Nanobody variants against a bacterial histidine kinase

The target is a bacterial histidine kinase, or a portion of one: MNSKILLVDDEPNVISALARSLFDEPYEILSELSGEMALETLRETPVKVVVSDEKMARMSGSEFLSQVRELYPHTVRIMLTGHATLDAAMRAVNEGEIYRFFSKPWDDTVLKFAIRSAIEKFDLEEENRRLLATLRQQSLEIKVLEKRYPGITRVEKDDRGALVLPDISDVDLHAMLTECDSEAVS

The starting nanobody, numbered sequentially along its chain, is: EVQVVESGGGLVQPGGSLRLSCAASGFTFDSLFRFVAWYRQAPGNQHERVAIIWSDGVIEYPDSVKGRFTISRDNAKNTGYLQMNSLKSEDTAVYYCARGDFRGRSRPEDDYWGQGTQVTVSS

Structure prediction before any mutation:
Amino acid sequence: MNSKILLVDDEPNVISALARSLFDEPYEILSELSGEMALETLRETPVKVVVSDEKMARMSGSEFLSQVRELYPHTVRIMLTGHATLDAAMRAVNEGEIYRFFSKPWDDTVLKFAIRSAIEKFDLEEENRRLLATLRQQSLEIKVLEKRYPGITRVEKDDRGALVLPDISDVDLHAMLTECDSEAVS
Amino acid sequence: EVQVVESGGGLVQPGGSLRLSCAASGFTFDSLFRFVAWYRQAPGNQHERVAIIWSDGVIEYPDSVKGRFTISRDNAKNTGYLQMNSLKSEDTAVYYCARGDFRGRSRPEDDYWGQGTQVTVSS
Repeated sequence: MNSKILLVDDEPNVISALARSLFDEPYEILSELSGEMALETLRETPVKVVVSDEKMARMSGSEFLSQVRELYPHTVRIMLTGHATLDAAMRAVNEGEIYRFFSKPWDDTVLKFAIRSAIEKFDLEEENRRLLATLRQQSLEIKVLEKRYPGITRVEKDDRGALVLPDISDVDLHAMLTECDSEAVS
Repeated sequence: EVQVVESGGGLVQPGGSLRLSCAASGFTFDSLFRFVAWYRQAPGNQHERVAIIWSDGVIEYPDSVKGRFTISRDNAKNTGYLQMNSLKSEDTAVYYCARGDFRGRSRPEDDYWGQGTQVTVSS
């Protein structure tokens, strides 16, 4: 999946400046001029990273990012802030509401590294979730096999150390594998 | 359909000047995210951006050409220009015009590119 990020700021010139800063970056940029419109975009289009200004007229960046945390907990949240809101941004990081913040004006190099790091964080956490789901599925399959066919996972060796496999029919083996798949889905 | 056509390349001596043109159809400057960019590629090298102009008039150049190259546009003709002065032998390359919209753009290949025009600087 191509990486997507969402920029949210009610000032179009700030969005344009961010877009210029990120022009050569290898991800797709979406943008919205309000928190309300950004939430609509997120409902239809998953993104890895949201970068939001704090001071926006109707829905503040803090309110918006709080809703992103509740509705899209895996999306990485970054705040752009002015000097007047720096203390609030620091509290939001310490409380886990946001991943990171930047003051305006920003350094292009620092901004690029922060967004790249946020995408990497998303990707690593997504892979971790996938691997854990795979392990749970395999554990359930083993439990169903042991429940239906006690001893099927027991490994026996003959006098020469060769493995002795239990005697089961192809039909029984197919049924066992089909049932394990079905239980994992449920 | 968007089409982009470059012209104005040629052979010049060091210190000379050329003006490249980038005509397009089906593309306009009606969004803050739209741009005209000029790239060049010498044999064996990757594309290097040498100028970009955005719809809001912001212009950027790399240090290698700053002060020598000037990008401009004529919205009525839907045409971008690259004025190249004080040309050096290292400016020899195929020059490409790229036009696009930053929003929804993932890679430079998603932009609309012309066929390229050769610029050769030699005595």

All structures and effects described here come from computation, not experiment.

The first variant is D111F, in the binder's CDR3, where the aspartate makes no stable contact with the target. This is probably a neutral change, and the starting design remains the running best. The new ring lies against target F23 and the pose shifts. Binder S55 gains hydrogen bonds to target S16, but binder R49 loses its salt bridge to target D24, and some hydrophobic contacts are exchanged. The gains and losses may simply cancel.

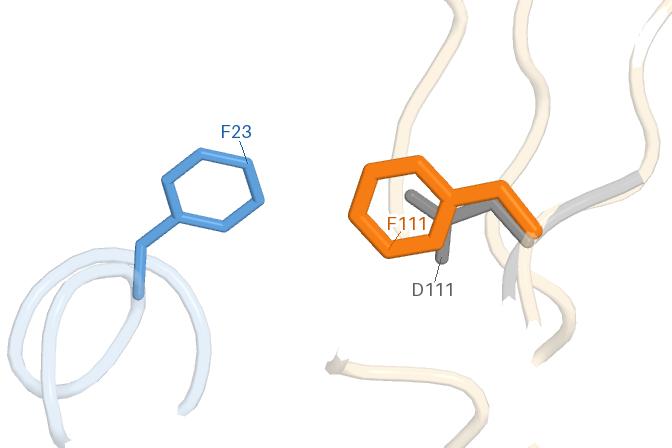
D111F beside target F23, with the old side chain gray, the new one orange and the target blue. Dashes in these pictures mark polar contacts in a single prediction; some don't hold up in repeat predictions, and the text doesn't count them.

W54Q changes a CDR2 tryptophan that rests against target R20 and F23. In this variant, predicted recognition of the target is far poorer, so the tryptophan stays. The binder can no longer be placed reliably. Presumably a flexible, polar amide cannot replace a broad ring that covers both an arginine and a phenylalanine.

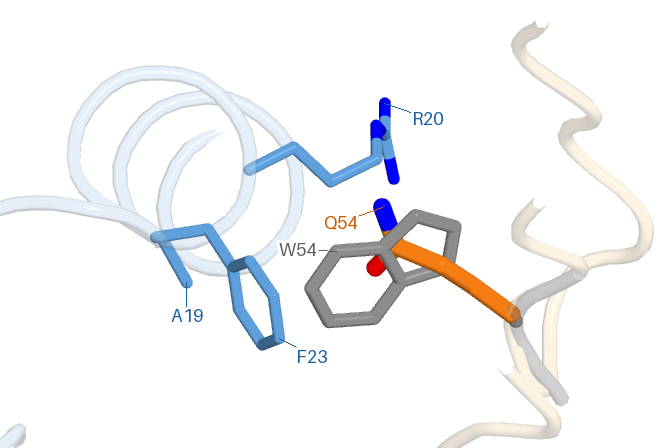
W54Q laid onto the earlier pose, with target A19, R20 and F23.

In CDR1, F35E replaces a phenylalanine that contacts target F23. The model estimates that it diminishes binding, and it is dropped. There is no trustworthy pose to inspect, but a carboxylate is costly to strip of water and would be a poor partner for a nonpolar ring.

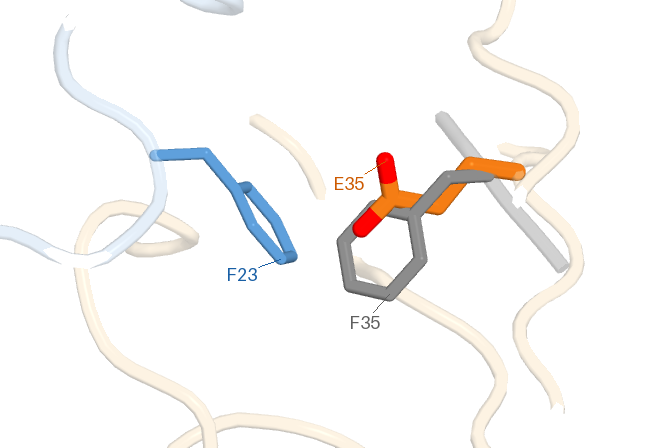
F35E laid onto the earlier pose, with target F23.

F35I exchanges the same neighbor of target F23 for a branched aliphatic residue. The result is a probable impairment, and binder F35 is retained. Again no dependable pose emerges. Taken with the glutamate, this suggests that hydrophobicity alone is insufficient and that the reach or flat face of the ring matters.

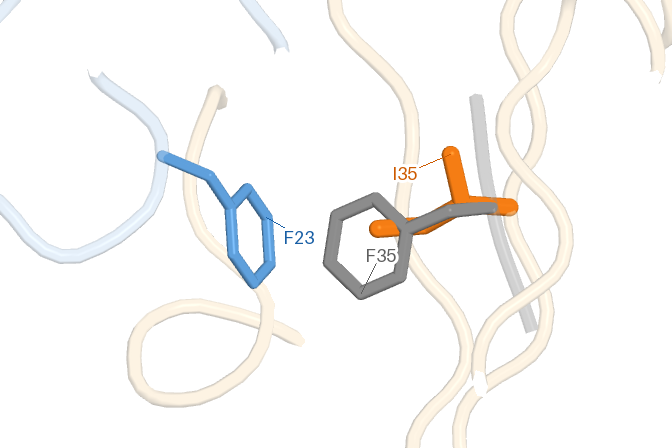
F35I laid onto the earlier pose, with target F23.

W54F puts a smaller aromatic in place of the tryptophan lying against target R20 and F23. This is probably a better binder, and it becomes the running best. The phenylalanine touches the same two residues, so the contacts do not explain the gain. The single ring may just fit the space more comfortably.

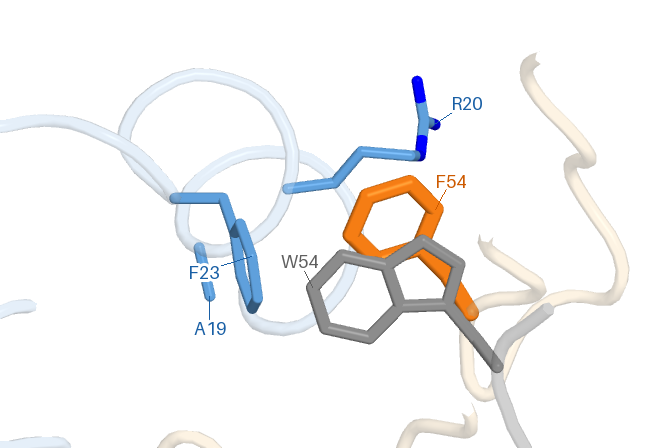
W54F with target A19, R20 and F23.

On that background, R105L replaces a CDR3 arginine that lies along target F23 and hydrogen-bonds to its backbone. Recognition is predicted to be poorer, and the arginine stays. The leucine contacts target L30 instead, and the backbone hydrogen bond between binder G104 and target I29 disappears. The arginine likely holds the loop where it can pair with that target strand.

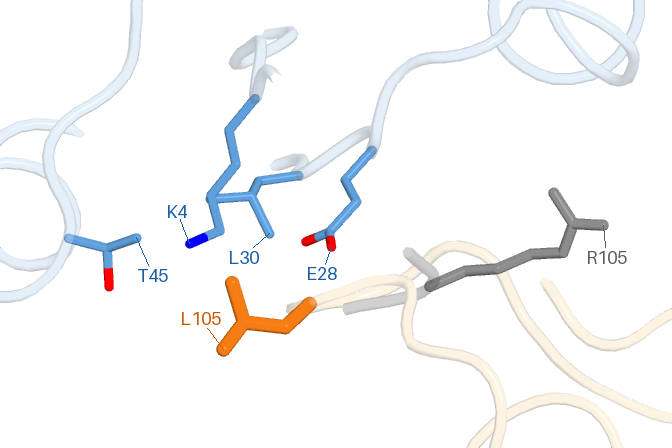
R105L with target K4, E28, L30 and T45, the old binder laid onto the new pose.

S55G removes a CDR2 side chain that only grazes target S16. The model estimates that this boosts binding, so it joins W54F in the running best. The glycine has no persistent contact of its own, but binder F33 and F102 now both reach target S16. Less bulk, or a more permissive backbone, may let the binder settle against this helix.

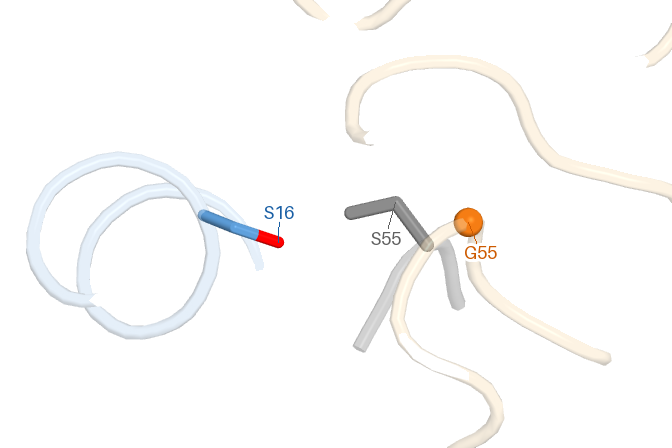
S55G with target S16.

S106R alters a CDR3 serine that, in the running best, hydrogen-bonds to target N2 and E28. It is a probable wash and is not carried forward. The new arginine takes over the contacts that binder R105 made with target F23, and its backbone pairs with target I29, while binder G104 moves along to target S31. The loop seems to slip register, trading one set of interactions for a comparable one.

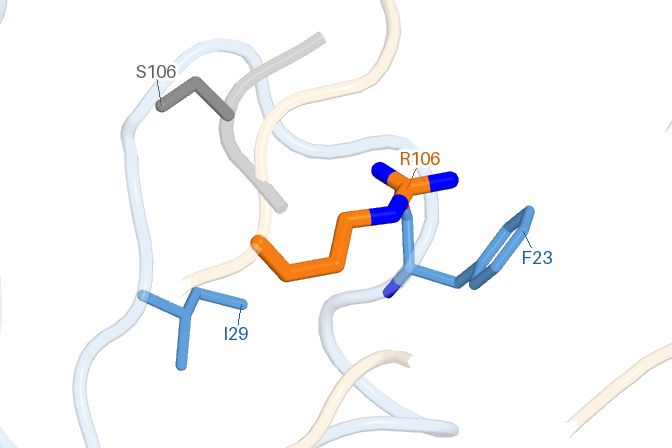
S106R with target F23 and I29, the old binder laid onto the new pose.

D56H substitutes the CDR2 aspartate that forms a salt bridge with target R20. This is probably a much worse binder, and the aspartate is kept. The histidine only brushes target N13 and S16, and binder S106 loses its hydrogen bond to target E28. The likeliest cause is the missing negative charge opposite the arginine.

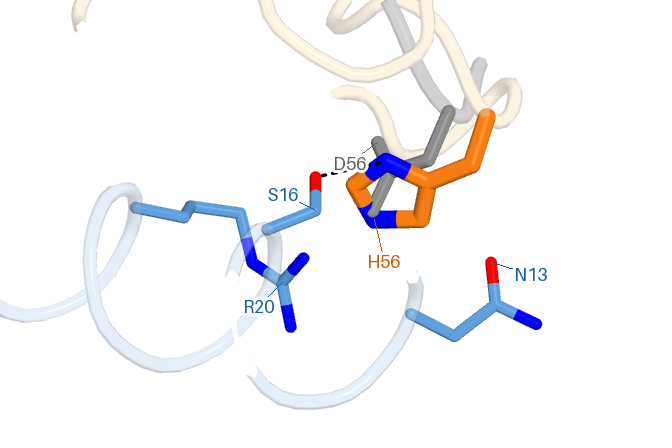
D56H with target N13, S16 and R20.

R105N puts a short polar residue in place of the arginine that engages target F23 through packing and a hydrogen bond. Predicted recognition is far poorer, leaving the running best unchanged. The asparagine sits against target L30, binder G104 lets go of target I29, and binder S106 loses its bonds to target N2 and E28. An amide can donate a hydrogen bond, but this one is presumably too short to reach the arginine's partner.

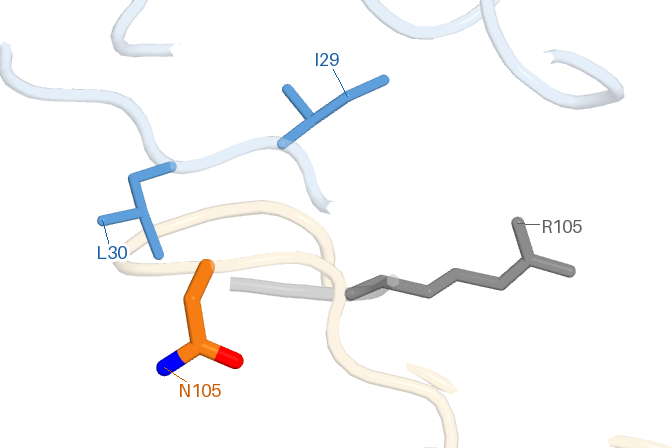
R105N with target I29 and L30, the old binder laid onto the new pose.

R105I swaps that same partner of target F23 for a beta-branched hydrophobe. The model estimates that binding falls sharply, so R105 again stays. The isoleucine scarcely reaches target I29. Binder G104 and S106 lose their hydrogen bonds to target I29 and N2, respectively, and binder F102 leaves target S16. All three replacements undo the strand pairing, which argues that the loop needs arginine's combination of length and hydrogen-bond donors.

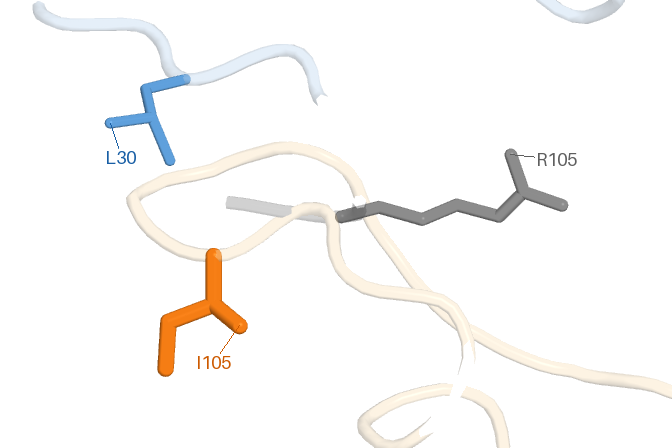
R105I with target L30, the old binder laid onto the new pose.

I52W enlarges a CDR2 isoleucine that touches target F23. It amounts to a probable impairment and is set aside. The tryptophan reaches target R20 as well as F23, binder F54 adds contacts with target S16 and A19, and binder D56 hydrogen-bonds to that serine, while binder F102 loses touch with it. The contacts do not readily explain the result, though the bulky ring may crowd its neighbors.

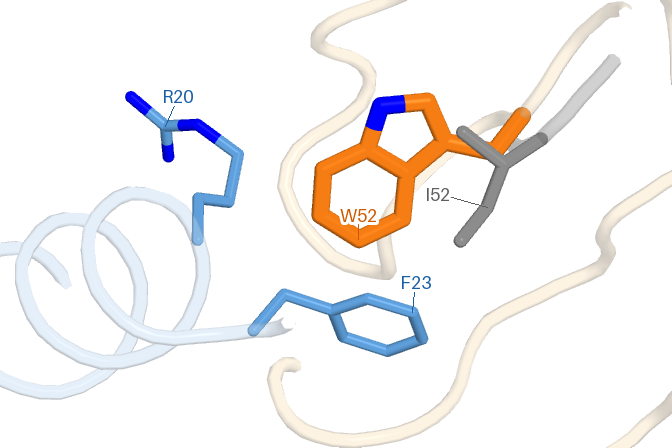
I52W with target R20 and F23.

F102I changes a CDR3 phenylalanine that now rests on S16 and A19 of the target helix. This is probably a better binder, and it is added to W54F/S55G as the running best. The isoleucine keeps target A19 and contacts F23 in place of S16, although binder S106 gives up its hydrogen bond to target E28. A compact branched side chain may fit better between the alanine and the ring.

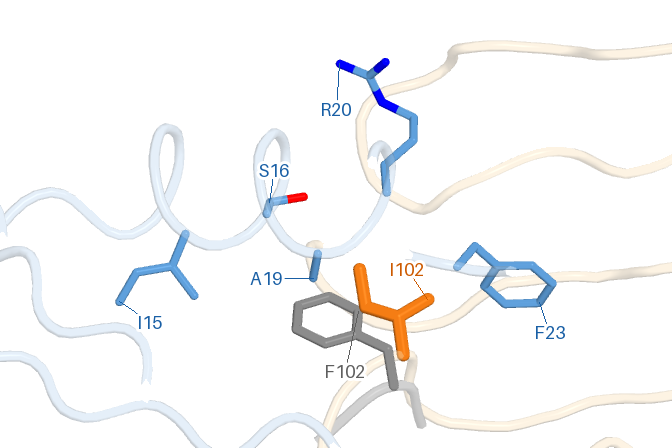
F102I with target I15, S16, A19, R20 and F23.

F54E places an acid where the CDR2 phenylalanine covers target R20 and F23. Modelled recognition is far poorer, and the phenylalanine is kept. No reliable pose is found, despite the possibility of pairing with the arginine. As with glutamine here, the inference is that a polar side chain cannot stand in for an aromatic surface.

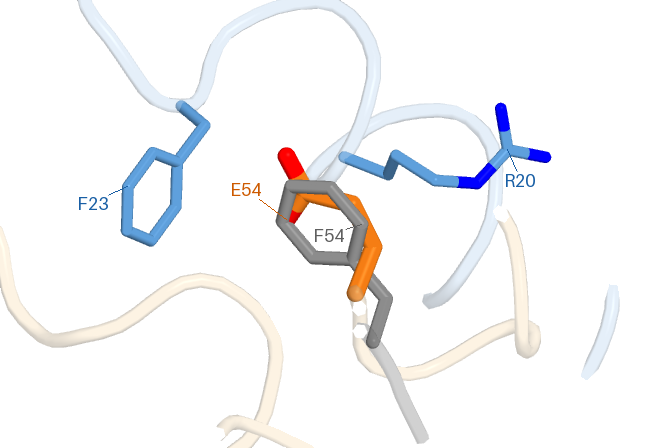
F54E laid onto the earlier pose, with target R20 and F23.

I52V trims one carbon from the CDR2 isoleucine against target F23. The model estimates essentially no change in binding, and the running best keeps isoleucine. Valine still touches the ring, so the extra carbon appears dispensable. Set beside the tryptophan variant, this points to a position suited to modest aliphatic residues.

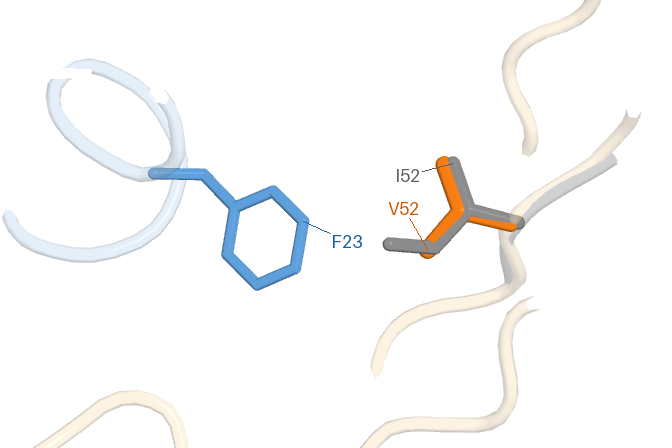
I52V with target F23.

V58I adds a carbon to the CDR2 valine that leans on target R20. It is a probable wash, so valine stays. The isoleucine makes the same contact and nothing else is gained, suggesting that the added bulk finds little more surface to bury.

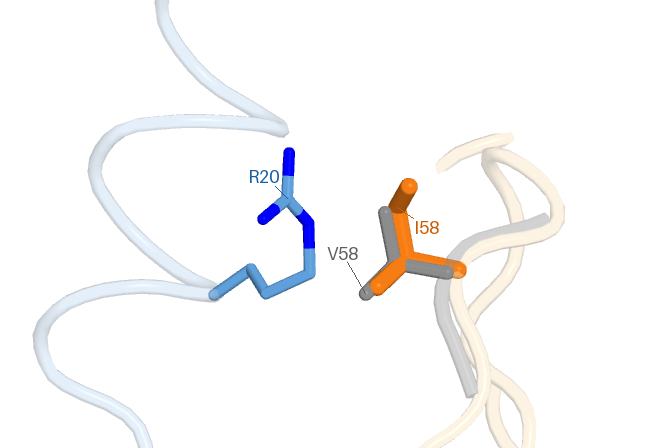
V58I with target R20.

D56E lengthens the CDR2 acid that lies against target R20 and forms a salt bridge with it. This is probably a neutral change, and aspartate is retained. Glutamate preserves the salt bridge and adds a hydrogen bond to target S16, though it no longer packs against the arginine. Given the histidine result, charge seems to matter more here than exact length.

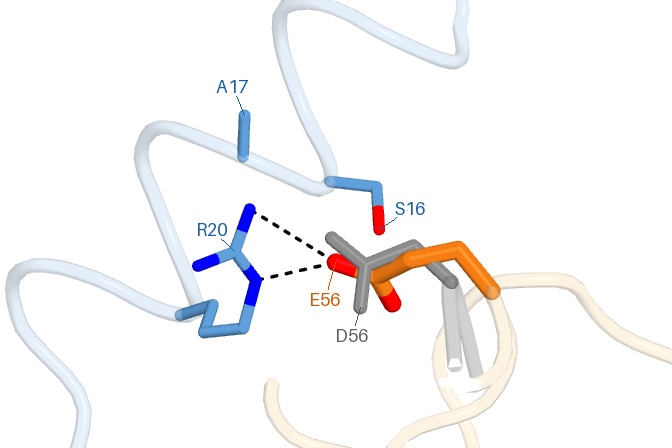
D56E with target S16, A17 and R20.

The best design overall is W54F/S55G/F102I, which has a confidently modelled interface and is predicted to bind far better than the start: EVQVVESGGGLVQPGGSLRLSCAASGFTFDSLFRFVAWYRQAPGNQHERVAIIFGDGVIEYPDSVKGRFTISRDNAKNTGYLQMNSLKSEDTAVYYCARGDIRGRSRPEDDYWGQGTQVTVSS

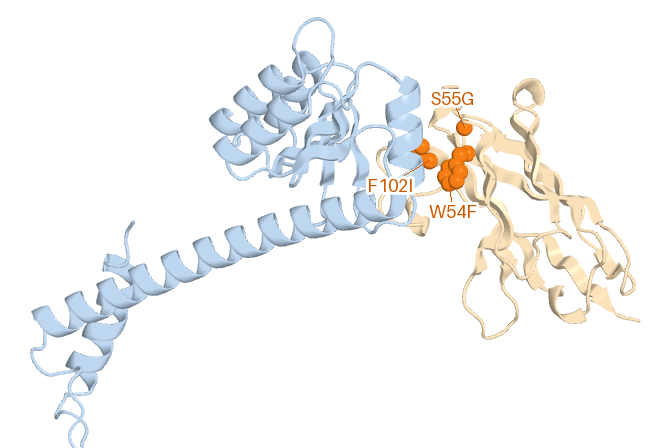
The final complex, with the target pale blue, the binder pale orange and the W54F/S55G/F102I substitutions as orange spheres.

The predictions favor a binder that surrounds target F23, in the loop following the helix, and pairs a charge with target R20. Binder F35, R49, I52, F54, I102 and R105 all meet that phenylalanine, and R49 also forms a salt bridge with target D24. Binder positions 35 and 54 favor aromatic rings, with phenylalanine ahead of tryptophan at 54. Compact aliphatic residues suit 52, 58 and 102, either acid serves at 56, and glycine is preferred to serine at 55. Arginine at 105 appears to hold CDR3 so that binder G104 can pair with the backbone of target I29. Binder L32 and F33 cover the earlier part of the helix, though no variant tests them.

The predictions disfavor polar or acidic replacements for the binder's rings at 35 and 54, isoleucine at 35, a bulky ring at 52, loss of the negative charge at 56, and shorter side chains at 105. Additional contacts alone do not ensure better predicted binding, which seems to depend more on a comfortable fit around target R20 and F23.